Client: My target is the bacterial ribonuclease VapC: MKYMLDTNILIYLLKHRPPSVAQRINALPIEDQLCMSFITYAELLKGAERSTRKNAVQQQLNQLTQQVPVLYPIDARICQHYAEQFTRLKLAGTPIGANDLWIACHALAENATLVTHNIREFERVQELSVITWVE

My starting nanobody is: EVQLVESGGGLVQTGGSLRLSCTASGSISSLWRVGWYRQVPGTQYELVAGIDFLGITKYEDSVKGRFTISRDNAKNTLYLQMNSLKPEDTGMYYCAGKNYAEPGQSWGQGTQVTVSS

Predicted complex (target, then binder):
């Protein structure tokens, strides 16, 4: 299984609260993989820019990306998913946040399960496998 | 791909001590969990001691209180301090680590520990 972790899940991991995120990762089979979208990485870097402890947060993020690689799109599949999902959600009158939609479409392009605490928002994305590791 | 190289094995008398070292060719801090395994004859590899990226340790019951795992990220090295060694501790000890960027686990080639009675 490939798991894409969203911004809030990674923040929970970095803060060690709740402990269930780290516990779930420790229990994963050795075949499994972790990643994050480049959109998620941008959100984490934006948070670091606003921190009074910018250098410390950046060092923490550098260590995090060694363990949870940042994925960048290599083809148009993320764009194709975005066009389809955006149009369907707009016509249904149920849009989701712009960054969240890009993250969801990146998970679709990577055939990854999205790990998030915001199940209700992401379950609106068609064909997306969504779970939470927060109890 | 992280390459792991073990050292510190050898022959020791019952009640003695050894310190195993495992040096990584890449950053050992890139491994989510890293540990020492030994092969029980006729079975699969069993975890002897492990440490995850949070520093949480896990030990096989038969080595608790005698073995201590530690990690020095600055030296890219994992250690296993083995005290009060017993003949049943004899075996090939392997360092292995998991990086969730790739499927599977990285393994060293092993170091022999022999405990004489």
């Amino acid at each position: 299984m490939k798991y894409m972790l969203d911004t809030n899940i990674l923040i929970y991991l970095l803060k060690h609260r709740p402990p269930s995120v780290a516990q779930r990762i420790n229990a994963l089979p050795i075949e499994d993989q972790l990643c994050m979208s480049f959109i998620t990485y941008a959100e984490l870097l934006k948070g670091a820019e606003r921190s009074t402890r910018k250098n410390a947060v950046q060092q923490q993020l550098n260590q995090l990306t060694q363990q949870v690689p940042v994925l960048y799109p290599i083809d148009a599949r993320i764009c194709q998913h975005y066009a389809e999902q955006f149009t369907r959600l707009k016509l249904a009158g149920t849009p989701i946040g712009a960054n969240d939609l890009w993250i969801a479409c990146h998970a679709l392009a990577e055939n990854a399960t999205l790990v998030t605490h915001n199940i209700r928002e992401f379950e609106r994305v068609q064909e997306l496998s969504v779970i939470t590791w927060v109890e | 791909e992280v390459q792991l190289v073990e050292s510190g094995g050898g022959l020791v008398q019952t009640g003695g001590s050894l310190r195993l070292s495992c040096t990584a060719s890449g950053s050992i801090s890139s491994l989510w969990r890293v540990g020492w395994y030994r092969q029980v004859p006729g079975t699969q590899y069993e975890l002897v001691a492990g440490i995850d990226f949070l520093g949480i340790t896990k030990y096989e019951d038969s080595v608790k209180g005698r073995f201590t795992i530690s990690r020095d990220n600055a030296k890219n090295t994992l250690y296993l301090q083995m005290n009060s060694l017993k003949p049943e501790d004899t075996g090939m000890y392997y360092c292995a680590g998991k990086n969730y960027a790739e499927p599977g686990q990285s393994w060293g080639q092993g170091t022999q520990v022999t405990v004489s009675s």

Where do they meet?

Consultant: Every structure and binding effect discussed here is a prediction, and none is measured. Numbering is sequential along each chain, with no antibody scheme.

The target offers a hydrophobic patch including Leu13, Ile25, Leu28 and Leu34, bordered by polar Asn26, Gln66 and Gln67, plus a loop around Ile30 with backbone available for hydrogen bonds. The binder covers the patch with Trp32 in CDR1, Phe53 in CDR2 and Tyr100 in CDR3, while its Lys98 and Gly104 bond to the loop. Each round mutates the best design so far, which we call the template.

Client: How does W32V+P103V+Q105F fare in the opening round?

Consultant: It scores far below the template. Binder Trp32 originally rests against target Leu13 and Ile25 and hydrogen-bonds to Asn26. In CDR3, Pro103 lies against target Glu31 and Gln33, while Gln105 grazes Ile30. Valine lacks both tryptophan's reach and proline's rigidity, but the variant cannot be placed reliably on the target, and no single mutation can be blamed.

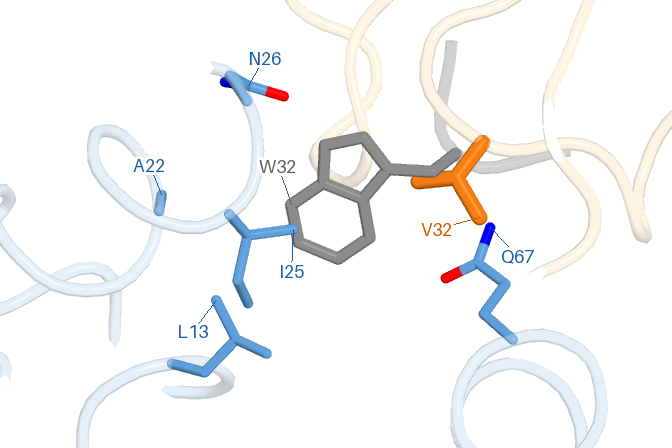
W32V is shown near target Leu13, Ile25 and Asn26, with the old side chain gray, the new one orange and target residues blue. Throughout, dashed lines are the polar contacts of just the one model drawn; some don't hold up in repeat predictions, and the text doesn't count them.

Client: What about W32L alone?

Consultant: It is predicted to diminish binding, so the template stays. Leucine is hydrophobic, but it is smaller than tryptophan and its side chain cannot hydrogen-bond to target Asn26. Those losses may matter in this template, though there is no dependable model of the new complex to show it.

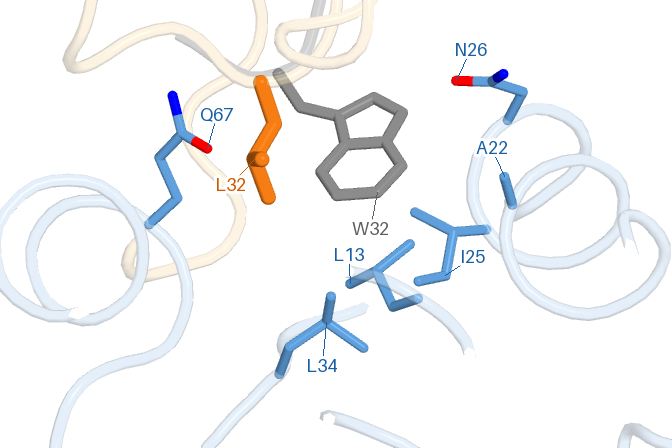
W32L appears beside target Leu13, Ile25, Asn26 and Gln67.

Client: And S29F+P103Y?

Consultant: That pair scores far below the template. Ser29 in CDR1 hydrogen-bonds to target Gln66, which a phenylalanine side chain cannot do, and has a backbone hydrogen bond with Gln67. Tyrosine puts a large ring where binder Pro103 meets target Glu31 and Gln33. Crowding at either spot is plausible, but the variant's placement is too uncertain to tell.

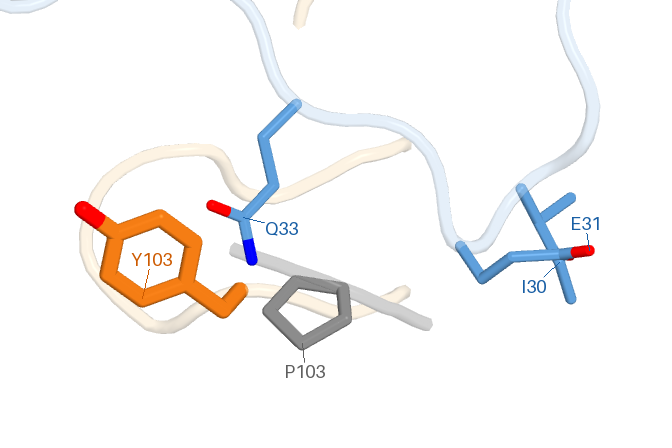
P103Y is drawn with target Ile30, Glu31 and Gln33.

Client: What happens with W32R+K98L+E102T?

Consultant: Predicted binding diminishes sharply, and no trustworthy complex emerges. Arginine brings a charge to where binder Trp32 covers hydrophobic surface. Leucine cannot reproduce the hydrogen bonds from binder Lys98 to the backbone of target Ile30 and Asp32. Either could hurt, and the loss of Glu102 in CDR3 might too, although it only skims the target.

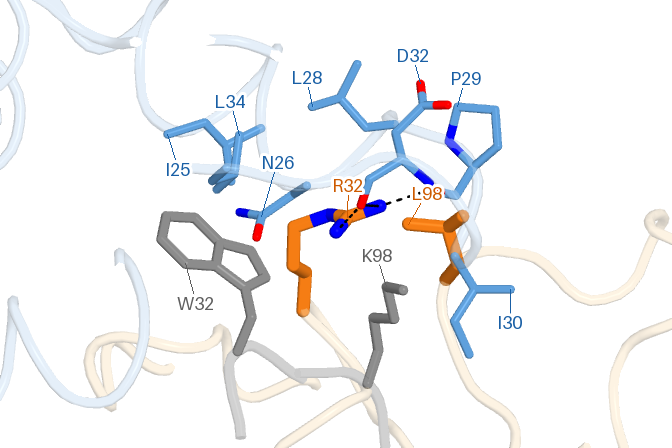
W32R+K98L is shown with target Ile25, Asn26, Ile30 and Asp32.

Client: How about F53W+Y100F?

Consultant: This scores above the template and replaces it. Binder Phe53 lies against target Leu13 and Gln67, whereas the larger Trp53 spreads along the helix bearing Gln63, Leu64 and Gln67. Binder Phe100 gives up tyrosine's hydrogen bonds to the backbone of target Ile25 and Leu28, yet keeps the packing against Ile25, Leu28 and Leu34 and the backbone pairing with Leu34.

Nearby, binder Ser30 and Trp32 gain contacts with target Gln67, and binder Arg33 bonds to the backbone of target Leu28. The tyrosine hydroxyl appears dispensable here, although the gain belongs to the pair.

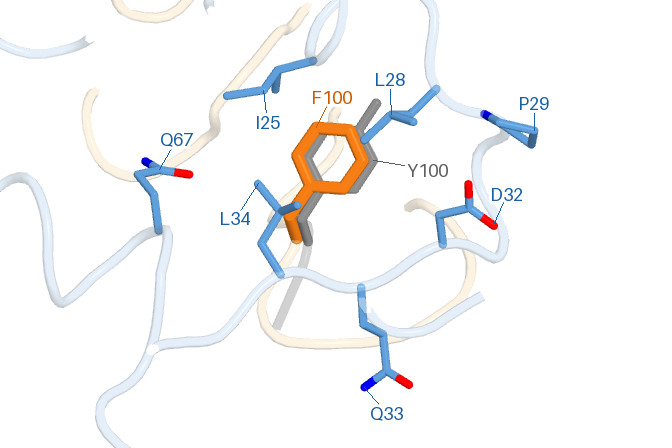
Y100F sits among target Ile25, Leu28 and Leu34.

Client: What does N99L+A101V+P103G do?

Consultant: It is predicted to diminish binding greatly. In the template's CDR3, Asn99 bonds to the backbone of target Gln66, Ala101 fits against target Pro69 and has a backbone hydrogen bond with Gln33, and Pro103 meets target Glu31 and Gln33. The variant has no reliable placement. Removing a polar group, enlarging a small residue and loosening the backbone may together disturb the loop.

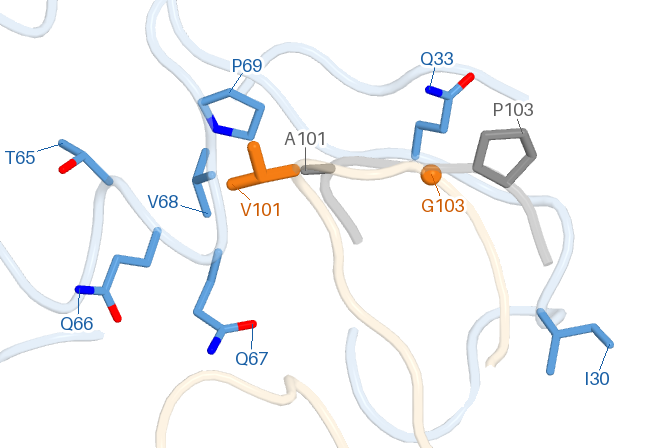
A101V+P103G is laid onto the earlier design's pose, near target Gln33, Gln66 and Pro69.

Client: And I56H?

Consultant: It scores about level with the template and is not kept. Ile56 in CDR2 has no consistent target contact, and histidine only brushes target His16. The backbone hydrogen bond between binder Ser30 and target Gln67 disappears, as does the packing of binder Asp52 against target Asn26, with little net effect.

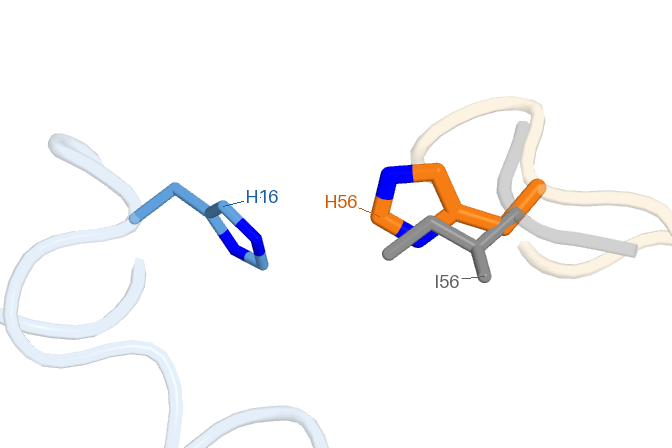
I56H is shown with target His16.

Client: What comes of W32G?

Consultant: It is predicted to boost binding, and becomes the template. Binder Gly32 keeps a backbone hydrogen bond with target Gln67 but loses tryptophan's packing and its bond to Asn26. Other binder residues gain contacts: Trp53 with target Ile25, Arg33 with target Asn26, and Phe100 through a backbone hydrogen bond with target Gln67.

My inference is that the vacated space lets neighbours settle closer. Valine, leucine and arginine all appear alongside binder Phe53 and Tyr100, so the contrast could reflect either glycine itself or the changed rings around it.

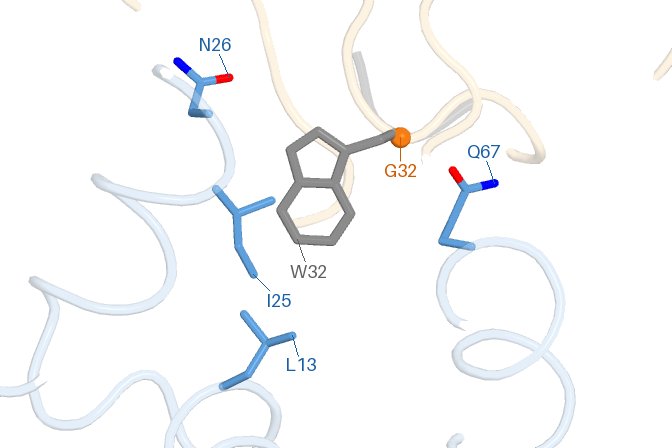
W32G is drawn with target Leu13, Ile25, Asn26 and Gln67.

Client: How does W53L+K98G+G104F compare?

Consultant: It scores far below the template, with no credible bound arrangement. Binder Trp53 now covers target Leu13, Ile25 and Gln67, a span leucine probably cannot match. Glycine removes the side chain through which binder Lys98 holds the target loop, and phenylalanine adds bulk where binder Gly104 pairs with the backbone of target Ile30. These effects cannot be separated.

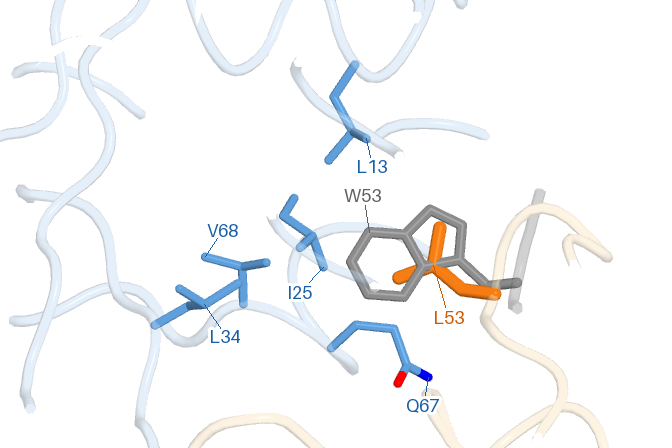
W53L appears with target Leu13, Ile25 and Gln67.

Client: And L54F+E102T+G104M?

Consultant: Predicted binding is essentially unchanged, so the template stands. In CDR2, Leu54 touches target His16, while Phe54 also reaches Leu13 and Ala22. Binder Trp53 picks up target Leu64. However, binder Met104 loses glycine's backbone pairing with target Ile30, and binder Thr102 stays as peripheral as the glutamate. Gains and losses may cancel.

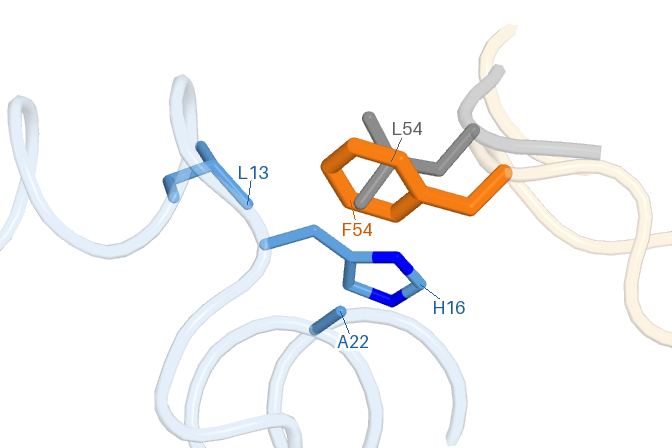
L54F is shown beside target Leu13, His16 and Ala22.

Client: What about K98D?

Consultant: It scores above the template and is carried forward. Binder Asp98 loses lysine's hydrogen bonds to the backbone of target Ile30 and Asp32, and scarcely reaches Ile30. In CDR2, Leu54 gains packing with target Leu13, and Ile56 with target Ala22. Meanwhile binder Arg33 and Trp53 lose packing with target Asn26 and Leu13 respectively, and binder Ala101 loses its bond to target Gln33. The binder may shift slightly, but these contacts do not clearly explain the gain.

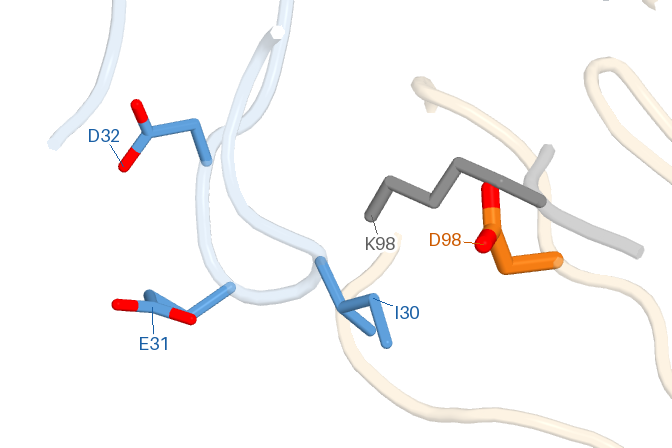
K98D is drawn near target Ile30, Glu31 and Asp32.

Client: What does I56H do on this template?

Consultant: Here it is predicted to diminish binding severely, and is dropped. Binder Ile56 now rests against target Ala22, so a more polar ring may disrupt packing that is absent in the earlier round. The variant yields no reliable complex to confirm that.

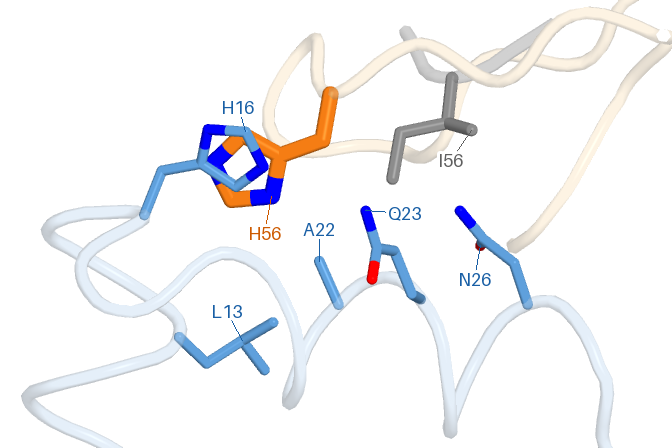
I56H appears with target Leu13, His16 and Ala22.

Client: And V34M+I56H+D98R?

Consultant: Together they score above the template and take its place. Binder Arg98 packs against target Ile30 and hydrogen-bonds to the backbone of Pro29 and Asp32, a role suited to its long side chain and hydrogen-bond donors. Binder His56 keeps the contact with target Ala22 and adds His16. Met34 in CDR1, like the valine, has no persistent target contact.

Elsewhere, binder Arg33 and Asp52 gain packing with target Asn26, and binder Trp53 trades target Ile25 for Leu13. Binder Phe100 and Pro103 lose packing with target Leu28 and Gln33 respectively. Histidine's effect seems to depend on its surroundings, and none of these mutations earns the credit alone.

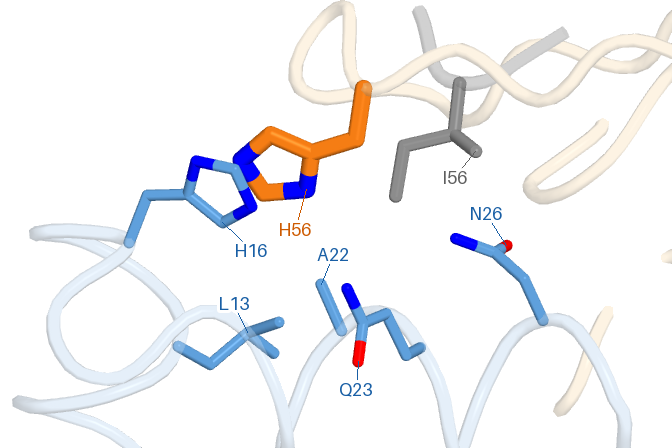
I56H is shown among target His16, Ala22, Gln23 and Asn26.

Client: How does L31H fare?

Consultant: It scores below the template, so leucine stays. Either residue at this CDR1 position makes only glancing contact with target Gln67, which leaves the decline unexplained.

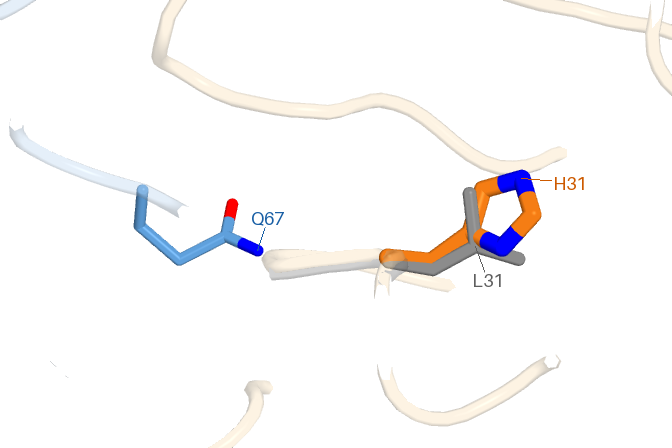
L31H is drawn beside target Gln67.

Client: What about R33Y+E102Y+Q105R?

Consultant: The combination is predicted to boost binding and is kept. Tyr33 in CDR1 still lies against target Asn26, but loses arginine's hydrogen bonds to the backbone of Asn26 and Leu28. Binder Arg98 gains a bond to that Leu28 backbone, perhaps compensating. Binder Tyr102 remains marginal beside target Asp32 and Gln33, and binder Arg105 rests against target Ile30 as the glutamine does in the template. A more positive CDR3 may suit the target's acidic Glu31 and Asp32, though nothing isolates that effect.

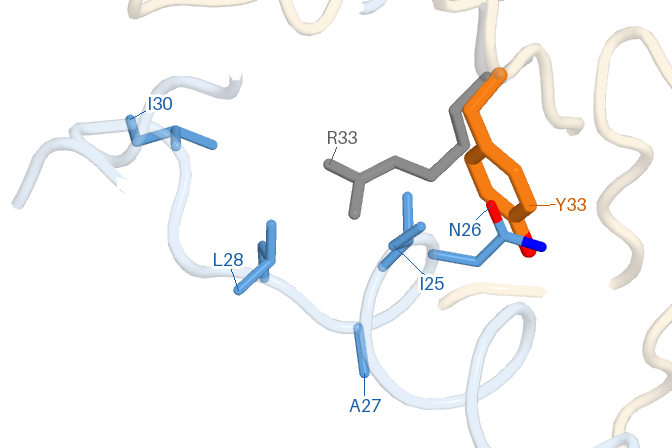
R33Y appears with target Asn26, Leu28 and Ile30.

Client: Which design is best overall?

Consultant: The one from that round, which scores far above the start and has a confidently predicted interface. It carries W32G+R33Y+V34M+F53W+I56H+K98R+Y100F+E102Y+Q105R.

Its sequence is: EVQLVESGGGLVQTGGSLRLSCTASGSISSLGYMGWYRQVPGTQYELVAGIDWLGHTKYEDSVKGRFTISRDNAKNTLYLQMNSLKPEDTGMYYCAGRNFAYPGRSWGQGTQVTVSS

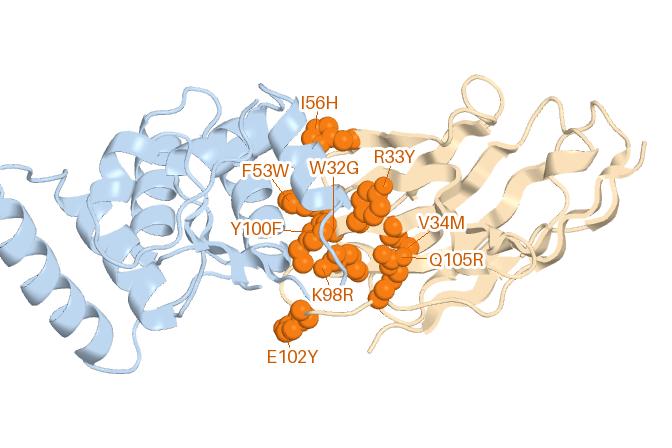
The final complex shows the target in pale blue and the binder in pale orange, with side chains that differ from the start as orange spheres.

Client: So what does this target want from a binder?

Consultant: The predictions favor aromatic rings on the hydrophobic patch: binder Trp53 against target Leu13 and Leu64, and binder Phe100 against target Ile25 and Leu34. With those in place, glycine is preferred to tryptophan at binder position 32. Around them, binder Leu54 covers target Leu13 and Leu14, and binder Tyr33 and Asp52 meet target Asn26, the aspartate through a hydrogen bond. Binder His56 bonds to target His16, but is favored only in combination.

Backbone hydrogen bonds carry much of the rest. Binder Arg98 reaches the backbone of target Leu28, Pro29 and Asp32, although aspartate scoring above lysine suggests that positive charge is not essential there. CDR3 also pairs its own backbone with that of target Ile30, Leu34 and Gln67.

The predictions favor keeping binder Leu31 and, less certainly, Ser29, Asn99, Ala101, Pro103 and Gly104. They caution against shrinking binder Trp53 or reshaping that CDR3 stretch, where every variant lacking Pro103 scores far below its template, though both warnings rest on combined mutations.